Designing an antibody against a stress-response A/B barrel protein

The target is a stress-response A/B barrel domain-containing protein from Bacillota: MTHYVLLKFKPGTDLDAVEASVRETYEKLDQLLPFLTDSVVFRNCVDRDSNADLMAVVQLDSSEHLNDYLTHPLHIQMAQDFKDALAARTSFDHN

The starting antibody Fv, with each chain numbered sequentially: VH: QVQLVQSGAEVKKPGESVKVSCKASGYDFTSYKMHWVRQAPGQGLEWMGWIFPVVDYAQYNEKFKGRVTITADKSTSTAYMELSSLRSEDTAVYYCARKGKGGAYWGQGTTVTVSS VL: DIQMTQSPSSLSASVGDRVTITCKASQNVYNYLAWYQQKPGKAPKLLISSTGTLQSGVPSRFSGSGSGTDFTLTISSLQPEDFATYFCQQSKNHILTFGQGTKVEIK

This is the structural model for those sequences.
Amino acid sequence: MTHYVLLKFKPGTDLDAVEASVRETYEKLDQLLPFLTDSVVFRNCVDRDSNADLMAVVQLDSSEHLNDYLTHPLHIQMAQDFKDALAARTSFDHN
Amino acid sequence: QVQLVQSGAEVKKPGESVKVSCKASGYDFTSYKMHWVRQAPGQGLEWMGWIFPVVDYAQYNEKFKGRVTITADKSTSTAYMELSSLRSEDTAVYYCARKGKGGAYWGQGTTVTVSS
Amino acid sequence: DIQMTQSPSSLSASVGDRVTITCKASQNVYNYLAWYQQKPGKAPKLLISSTGTLQSGVPSRFSGSGSGTDFTLTISSLQPEDFATYFCQQSKNHILTFGQGTKVEIK
Repeated sequence: MTHYVLLKFKPGTDLDAVEASVRETYEKLDQLLPFLTDSVVFRNCVDRDSNADLMAVVQLDSSEHLNDYLTHPLHIQMAQDFKDALAARTSFDHN
Repeated sequence: QVQLVQSGAEVKKPGESVKVSCKASGYDFTSYKMHWVRQAPGQGLEWMGWIFPVVDYAQYNEKFKGRVTITADKSTSTAYMELSSLRSEDTAVYYCARKGKGGAYWGQGTTVTVSS
Repeated sequence: DIQMTQSPSSLSASVGDRVTITCKASQNVYNYLAWYQQKPGKAPKLLISSTGTLQSGVPSRFSGSGSGTDFTLTISSLQPEDFATYFCQQSKNHILTFGQGTKVEIK
């Protein structure tokens, strides 16, 4: 199962710092979670109001583990770290 | 069991291109990045790039940008690395490797020789 | 970009010796450090992942330690099959960088 997350941040947010924090979190999760097979974080490259700023792609070996991934302390801490700067979050899952 | 089986050795002239294949079996091919690494005779290992087949996206070592193309065919579980405008310093063994915890699985290697 | 520097570049040792190889990263790579063994004409073989996690089928005389920028591979009692070249490899930010290698030769 592939989990996509699109994140949009408030104007004035240091996107380089946020991107680095998000990438570091997924590198740690990739090492810790056997059901997370691989991941990648992309930075938006086109300046449009309809675009998010970051996209994370997370490959899980089964949808059964989605909640274990979402509730992991490192995932929760990452969400807390950018909570005040976040403007929007959209997710999408497919098989 | 995870297996990565590469295409056979190639002899090329400067200015030509080479395309090396890596057929994967024993795991879900699209769920892991596939890396390409080369080793010149008597030298260390050099990372060339990876592809993540589920999103069909490749990232390259800047040194090779413009000369290397990494692709994947999901229907055959096969990754490809194409290196163009070959030079004598491109003579090396080329490996595919599956990223896991530190690139745990490697192909047998493909020797590419570039000579006039 | 992250550079990995191994020391020494080569060493000579006898069967039974304790061998220590070091690897230094140009910036913090956390614990994302692996060690490989390579014999002539063969693909590298993963020995240790995540700094100190011994891979299945790798003898317990191999161990890894360190964190951040400084890492060590130790062979507690060198065996005849251990004469090979050893590489460290970091994987921070989805980018791989290898050390230049350390050749372990028979004395």

At the outset, the heavy-chain loops cover the target's strands around Thr37 to Phe42, Val57 and Gln59, with heavy-chain Lys33 and Lys99 both pairing with target Asp38. The light chain meets a helix near target Glu27. All structures and effects here come from computer prediction, not measurement. Each design is compared with the parent sequence, meaning the best one so far.

Q: What does tryptophan do in place of heavy-chain Phe52, which rests on target Asp38, Ser39 and Val40?

A: The modelled interaction stays about the same, so the parent sequence stands. The larger ring also reaches target Val57 and Gln59, but heavy-chain Ser31 loses its hydrogen bond to Gln59. Gain and loss may cancel.

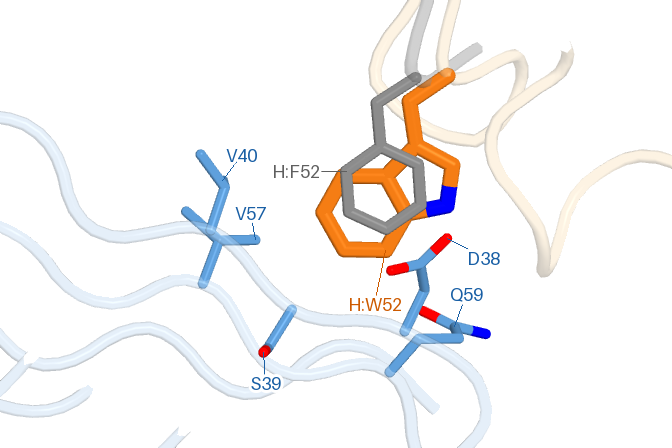
Tryptophan (orange) in place of heavy-chain Phe52 (gray), with target Asp38, Ser39, Val40, Val57 and Gln59 (blue). Only one of the repeated predictions is pictured each time, with dashes for its possible hydrogen bonds; the discussion ignores those that don't recur across predictions.

Q: What about glutamine in place of heavy-chain Tyr57, with lysine in place of light-chain Ser50?

A: The tyrosine lies against target Phe42, and the serine grazes target Gln31. The pair weakens the modelled interaction and is dropped. Glutamine still meets Phe42, and lysine hydrogen-bonds to the Gln31 backbone. Losing ring-to-ring packing could be the cost, but the two effects cannot be separated.

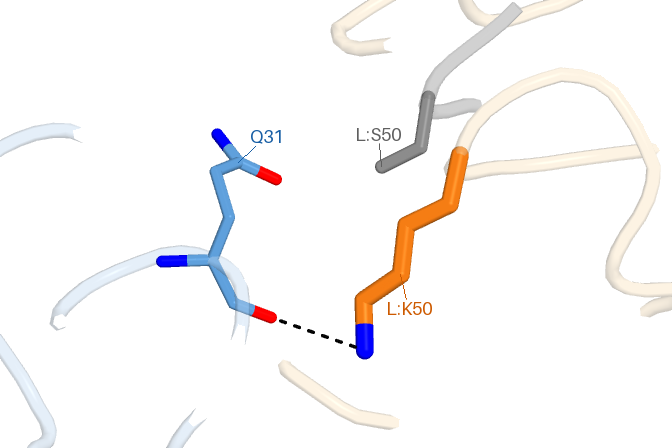
Lysine in place of light-chain Ser50, beside target Gln31.

Q: What follows from glycine in place of heavy-chain Tyr32 and valine in place of heavy-chain Phe52?

A: These rings cover target Thr37 and Asp38 to Val40, respectively. The modelled interaction gets much weaker, and no reliable binding arrangement emerges. Removing both rings probably strips too much surface from the strand contact.

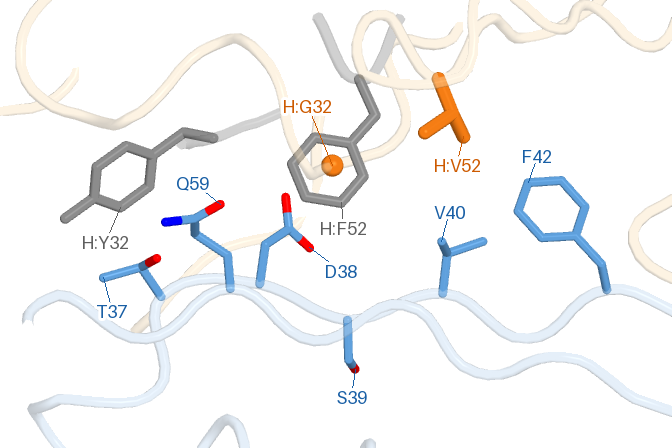
Glycine and valine in place of heavy-chain Tyr32 and Phe52, near target Thr37 to Val40.

Q: Does serine in place of light-chain Tyr30, which has no consistent target contact, make a difference?

A: Yes, the modelled interaction gets stronger, and this becomes the parent sequence. Serine makes no lasting contact either, and heavy-chain Lys99 loses a salt bridge to target Asp30. The contacts do not explain the gain.

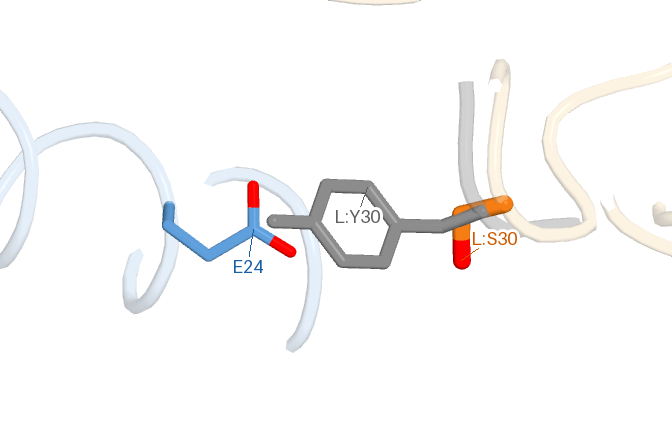
Serine in place of light-chain Tyr30, near target Glu24.

Q: How does valine fare in place of heavy-chain Ser31?

A: The serine touches target Thr37 and Gln59, hydrogen-bonding to the first through its backbone and also to the second. With valine the modelled interaction is much weaker, so serine stays. Only the bond to Gln59 disappears, as valine has no hydroxyl. That may matter in this pose, although the Trp52 design lost the same bond without a net cost.

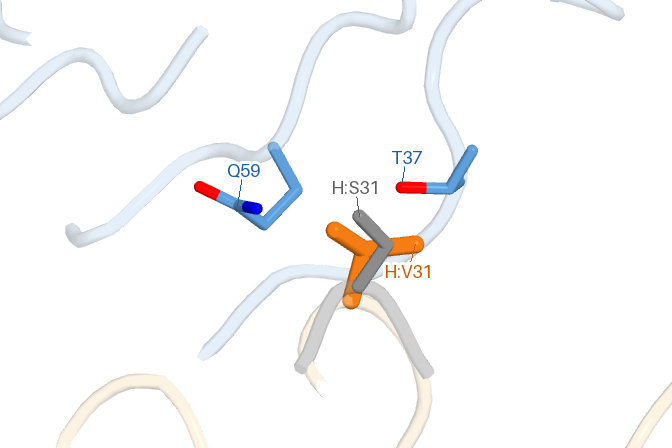
Valine in place of heavy-chain Ser31, with target Thr37 and Gln59.

Q: And leucine in place of heavy-chain Ser31, together with tyrosine in place of heavy-chain Phe52?

A: The serine bonds to target Thr37 and Gln59, while the phenylalanine covers target Asp38 to Val40. A much weaker modelled interaction results, with no dependable pose. Leucine may repeat valine's problem, or tyrosine's hydroxyl may fit poorly; this design cannot tell which.

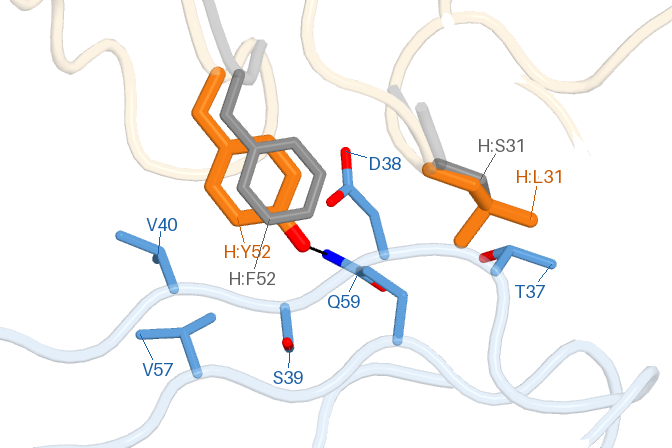
Leucine and tyrosine in place of heavy-chain Ser31 and Phe52, near target Thr37 to Val40 and Gln59.

Q: What happens with tryptophan in place of heavy-chain Tyr57, the partner of target Phe42?

A: The modelled interaction weakens, and tyrosine is retained. Tryptophan still lies on Phe42 but finds no new partner. Since the glutamine design also lost ground, tyrosine's particular size and shape may suit this spot.

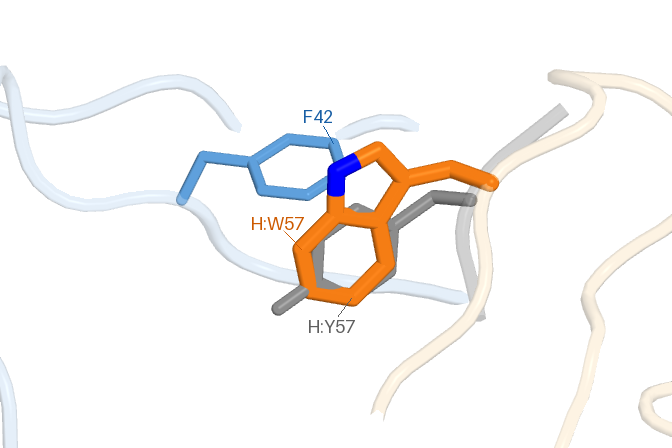
Tryptophan in place of heavy-chain Tyr57, against target Phe42.

Q: What comes of isoleucine in place of light-chain Tyr32 and arginine in place of light-chain Lys92?

A: The tyrosine contacts target Glu27 and Gln31 and hydrogen-bonds to the backbone of target Lys28; the lysine brushes Glu27. Little changes in the modelled interaction, and neither mutation is kept. Isoleucine holds only Glu27, while arginine skims Glu27 and target Ala20. Tyrosine's hydrogen bond seems dispensable, unless arginine compensates.

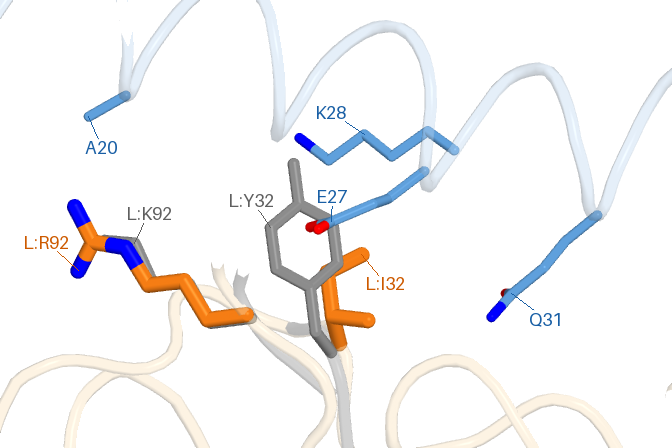
Isoleucine and arginine in place of light-chain Tyr32 and Lys92, with target Ala20, Glu27, Lys28 and Gln31, the old binder laid onto the new pose.

Q: How about leucine in place of heavy-chain Asp28, plus tyrosine in place of light-chain Asn31?

A: The old residues only graze target Gln59 and Gln31, respectively. The modelled interaction comes out weaker, leaving the parent sequence unchanged. Leucine finds no regular partner, tyrosine rests on target Lys28, and heavy-chain Val54 gains Gln59. However, heavy-chain Ser31 lets go of Gln59 and light-chain Tyr32 of Gln31, losses that may outweigh the gains.

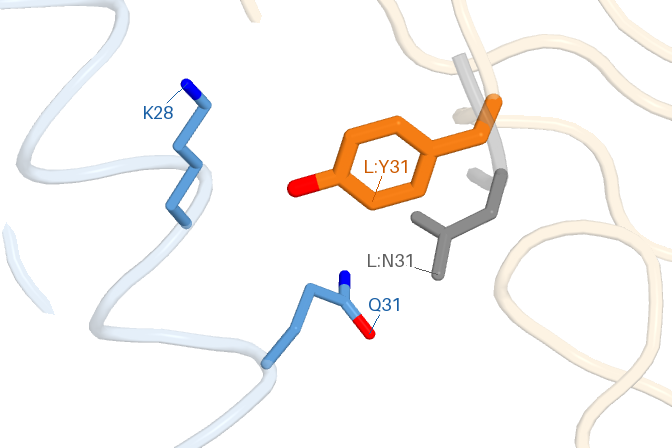
Tyrosine in place of light-chain Asn31, with target Lys28 and Gln31.

Q: What if valine goes in place of both heavy-chain Tyr32 and heavy-chain Phe52?

A: Between them, the rings span target Thr37 to Val40. Without them the modelled interaction is far weaker, and the antibody has no clear docking position. Short hydrophobic side chains apparently cannot stand in for this aromatic pair.

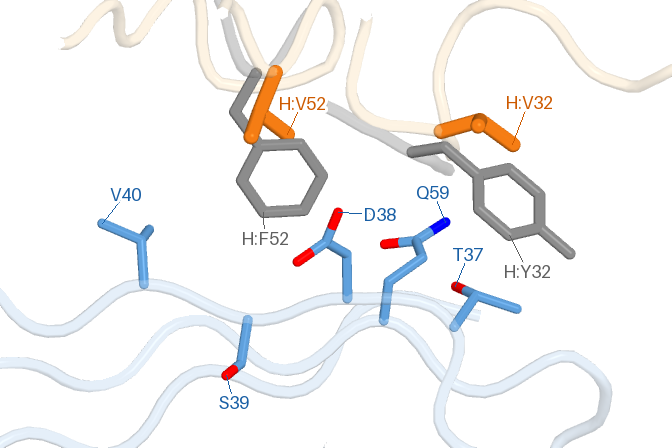
Valines in place of heavy-chain Tyr32 and Phe52, laid onto the parent sequence's pose near target Thr37 to Val40.

Q: What does phenylalanine do in place of light-chain Tyr32?

A: The tyrosine sits on target Glu27 and Gln31 and bonds to the Lys28 backbone. Removing its hydroxyl strengthens the modelled interaction, giving a new parent sequence. The ring now lies along target Glu24, Glu27, Lys28 and Gln31, and light-chain His94 also reaches Glu27. Freed of the hydrogen bond, the ring may settle better on the carbon stems of these polar side chains.

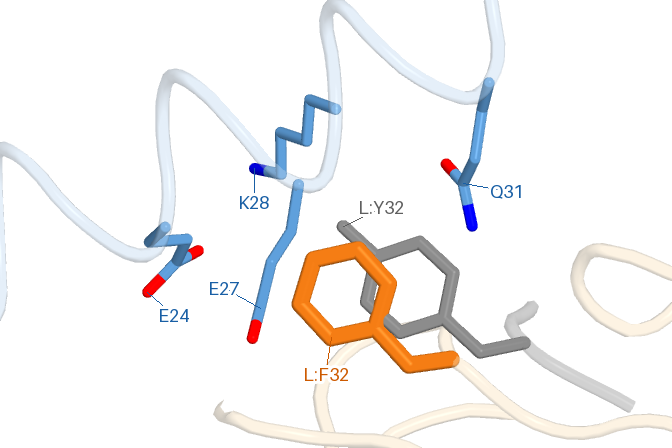
Phenylalanine in place of light-chain Tyr32, with target Glu24, Glu27, Lys28 and Gln31.

Q: What is the effect of valine in place of light-chain Asn31, which just brushes target Gln31?

A: The modelled interaction gets weaker, so asparagine remains. Valine has no stable contact, though light-chain Ser30 gains a hydrogen bond to target Glu24. The contacts offer little explanation; a small polar residue may simply suit this loop.

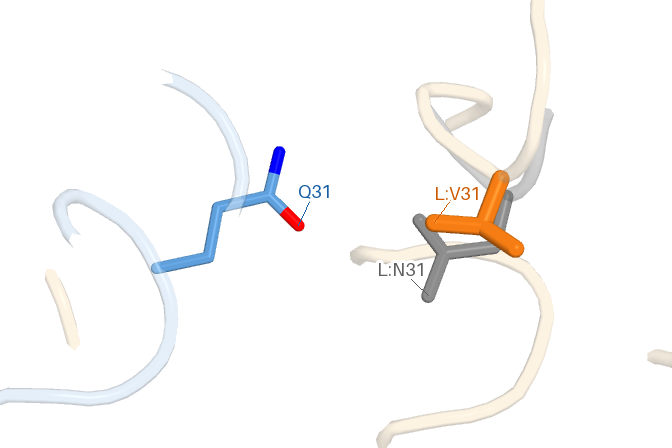
Valine in place of light-chain Asn31, near target Gln31.

Q: How does leucine behave in place of heavy-chain Phe52, now touching target Asp38, Ser39, Val40 and Gln59?

A: It makes the modelled interaction much weaker and is discarded. Leucine keeps Asp38 and Val40 but misses Ser39 and Gln59, and heavy-chain Ser31 no longer presses on target Thr37. Hydrophobicity alone seems insufficient here, where a broad, flat ring can bridge neighbouring strands.

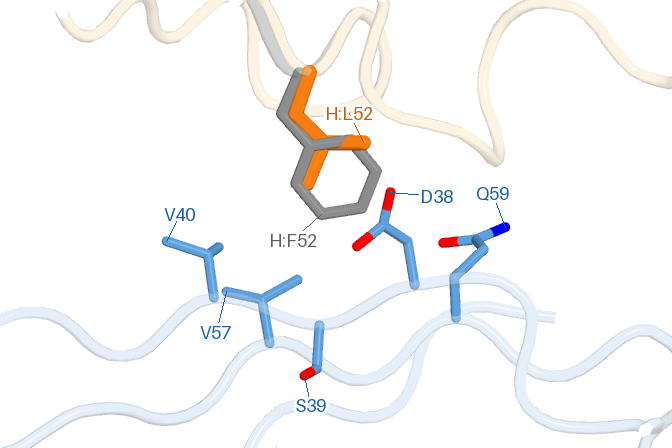
Leucine in place of heavy-chain Phe52, with target Asp38, Ser39, Val40, Val57 and Gln59.

Q: What about tryptophan in place of heavy-chain Phe52, combined with tyrosine in place of light-chain Ser30?

A: The phenylalanine covers target Asp38 to Val40 and Gln59; the serine skims target Glu24 and Lys28. Together the mutations give a stronger modelled interaction, and both enter the parent sequence.

The antibody shifts position. Tryptophan adds target Val57, while the restored tyrosine lies on target Asp16, Ala17 and Ala20 and hydrogen-bonds to Asp16. Heavy-chain Lys33 and Trp50 gain target Val40, and heavy-chain Lys101 forms a salt bridge with target Asp30. Some contacts go, including the bond from heavy-chain Ser31 to Gln59. Earlier, this tryptophan was neutral and removing this tyrosine helped, so the benefit probably depends on the combination or on light-chain Phe32.

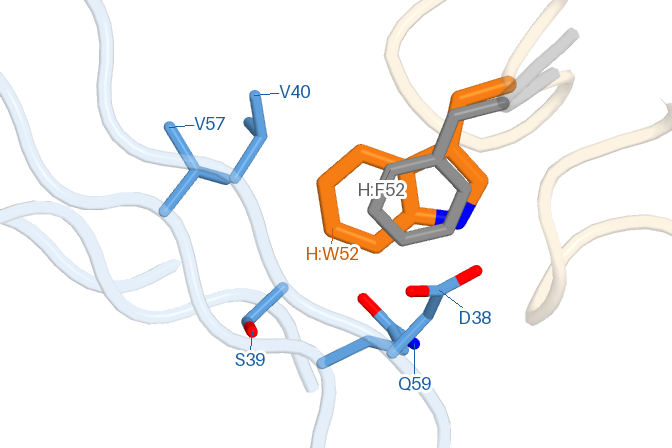
Tryptophan in place of heavy-chain Phe52, with target Asp38, Ser39, Val40, Val57 and Gln59.

Q: What happens with lysine in place of light-chain Phe32, which now lies on target Ala20, Arg23, Glu24 and Glu27?

A: The modelled interaction becomes far weaker, and phenylalanine stays. Lysine forms a salt bridge with Glu27 and touches target Gln31, but the pose moves again and heavy-chain Lys33 and Trp50 lose target Val40. An exposed charge pair seems a poor trade for nonpolar packing, even on an acidic helix.

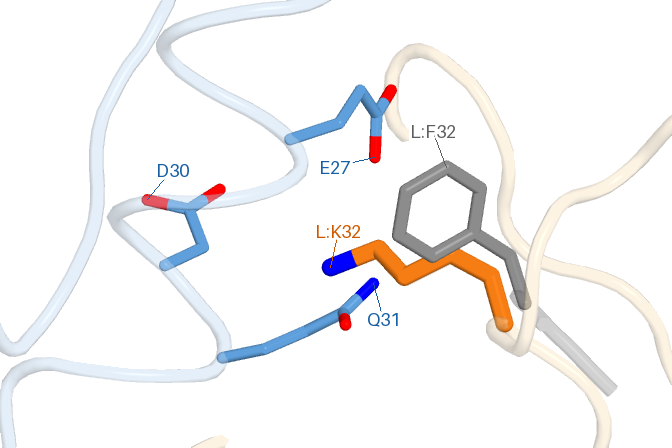
Lysine in place of light-chain Phe32, with target Glu27, Asp30 and Gln31, the old binder laid onto the new pose.

Q: And phenylalanine in place of heavy-chain Ser31, whose partner is now target Thr37?

A: The modelled interaction is essentially unchanged, so the mutation is not adopted. The backbone bond to Thr37 survives, and the ring reaches target Gln59 and Asp61. Unlike the earlier valine, it has no serine bond to Gln59 to break, which may explain the tolerance.

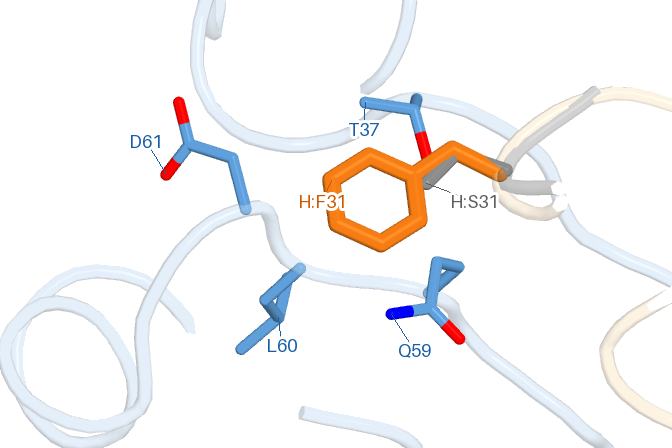
Phenylalanine in place of heavy-chain Ser31, with target Thr37, Gln59, Leu60 and Asp61.

Q: What follows from leucine in place of heavy-chain Tyr32 and phenylalanine in place of heavy-chain Val55?

A: The tyrosine rests on target Thr37, and the valine lightly touches target Thr2, Tyr4 and Val57. The modelled interaction weakens sharply, and both mutations are dropped. Phenylalanine settles on Thr2 and Val57, but leucine only grazes Thr37 and Asp38. Heavy-chain Ser31 loses Thr37, backbone bond included, and heavy-chain Trp50 loses target Val40. The tyrosine may brace its loop, though the bulkier residue 55 could also be responsible.

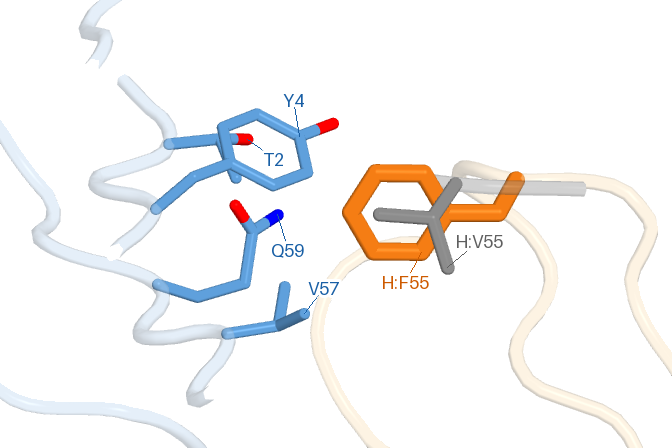
Phenylalanine in place of heavy-chain Val55, with target Thr2, Tyr4, Val57 and Gln59.

Q: How does arginine fare in place of heavy-chain Lys33?

A: The lysine makes a salt bridge and a backbone hydrogen bond with target Asp38, bonds to the Ser39 backbone and touches Val40. Arginine leaves the modelled interaction about level, and lysine is kept. All those contacts persist, suggesting that either long, positive side chain serves.

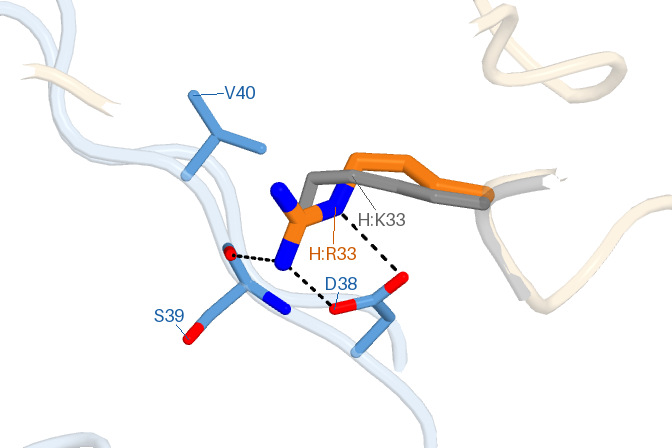
Arginine in place of heavy-chain Lys33, with target Asp38, Ser39 and Val40.

The best design differs from the start only by heavy-chain Trp52 and light-chain Phe32, since light-chain position 30 returns to tyrosine. Its modelled interaction is much stronger than the starting one, and its interface is predicted with confidence.

Its sequence is: VH: QVQLVQSGAEVKKPGESVKVSCKASGYDFTSYKMHWVRQAPGQGLEWMGWIWPVVDYAQYNEKFKGRVTITADKSTSTAYMELSSLRSEDTAVYYCARKGKGGAYWGQGTTVTVSS VL: DIQMTQSPSSLSASVGDRVTITCKASQNVYNFLAWYQQKPGKAPKLLISSTGTLQSGVPSRFSGSGSGTDFTLTISSLQPEDFATYFCQQSKNHILTFGQGTKVEIK

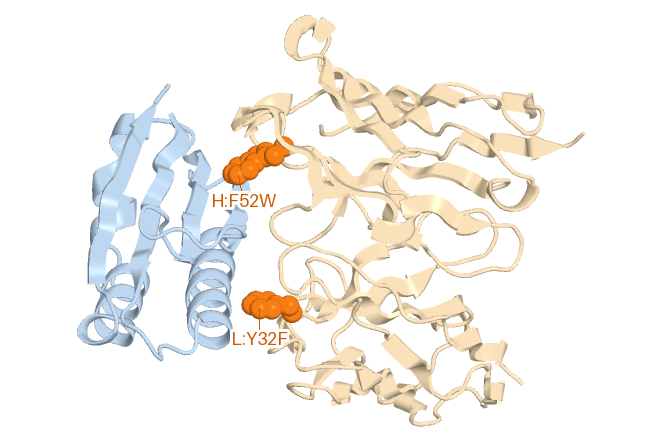
The whole complex, with the target pale blue, the binder pale orange and the side chains that differ from the start as orange spheres.

On the target's strands, the predictions favor a broad aromatic ring at heavy-chain 52 over Asp38 to Val40, lysine or arginine at heavy-chain 33 for Asp38, and tyrosines at heavy-chain 32 and 57 against Thr37 and Phe42. Heavy-chain 31 supplies a backbone bond to Thr37, with side-chain tolerance that seems to depend on the pose.

Along the helix, they favor phenylalanine at light-chain 32, asparagine at light-chain 31 and, in the shifted pose, tyrosine at light-chain 30 by target Asp16. Heavy-chain Lys101 and light-chain Lys92 pair with target Asp30 and Asp16, though neither salt bridge is tested alone.

The predictions argue against aliphatic residues at heavy-chain 52, tryptophan at heavy-chain 57 and lysine at light-chain 32. Replacing heavy-chain Tyr32 also looks risky, although it is only ever changed alongside another residue.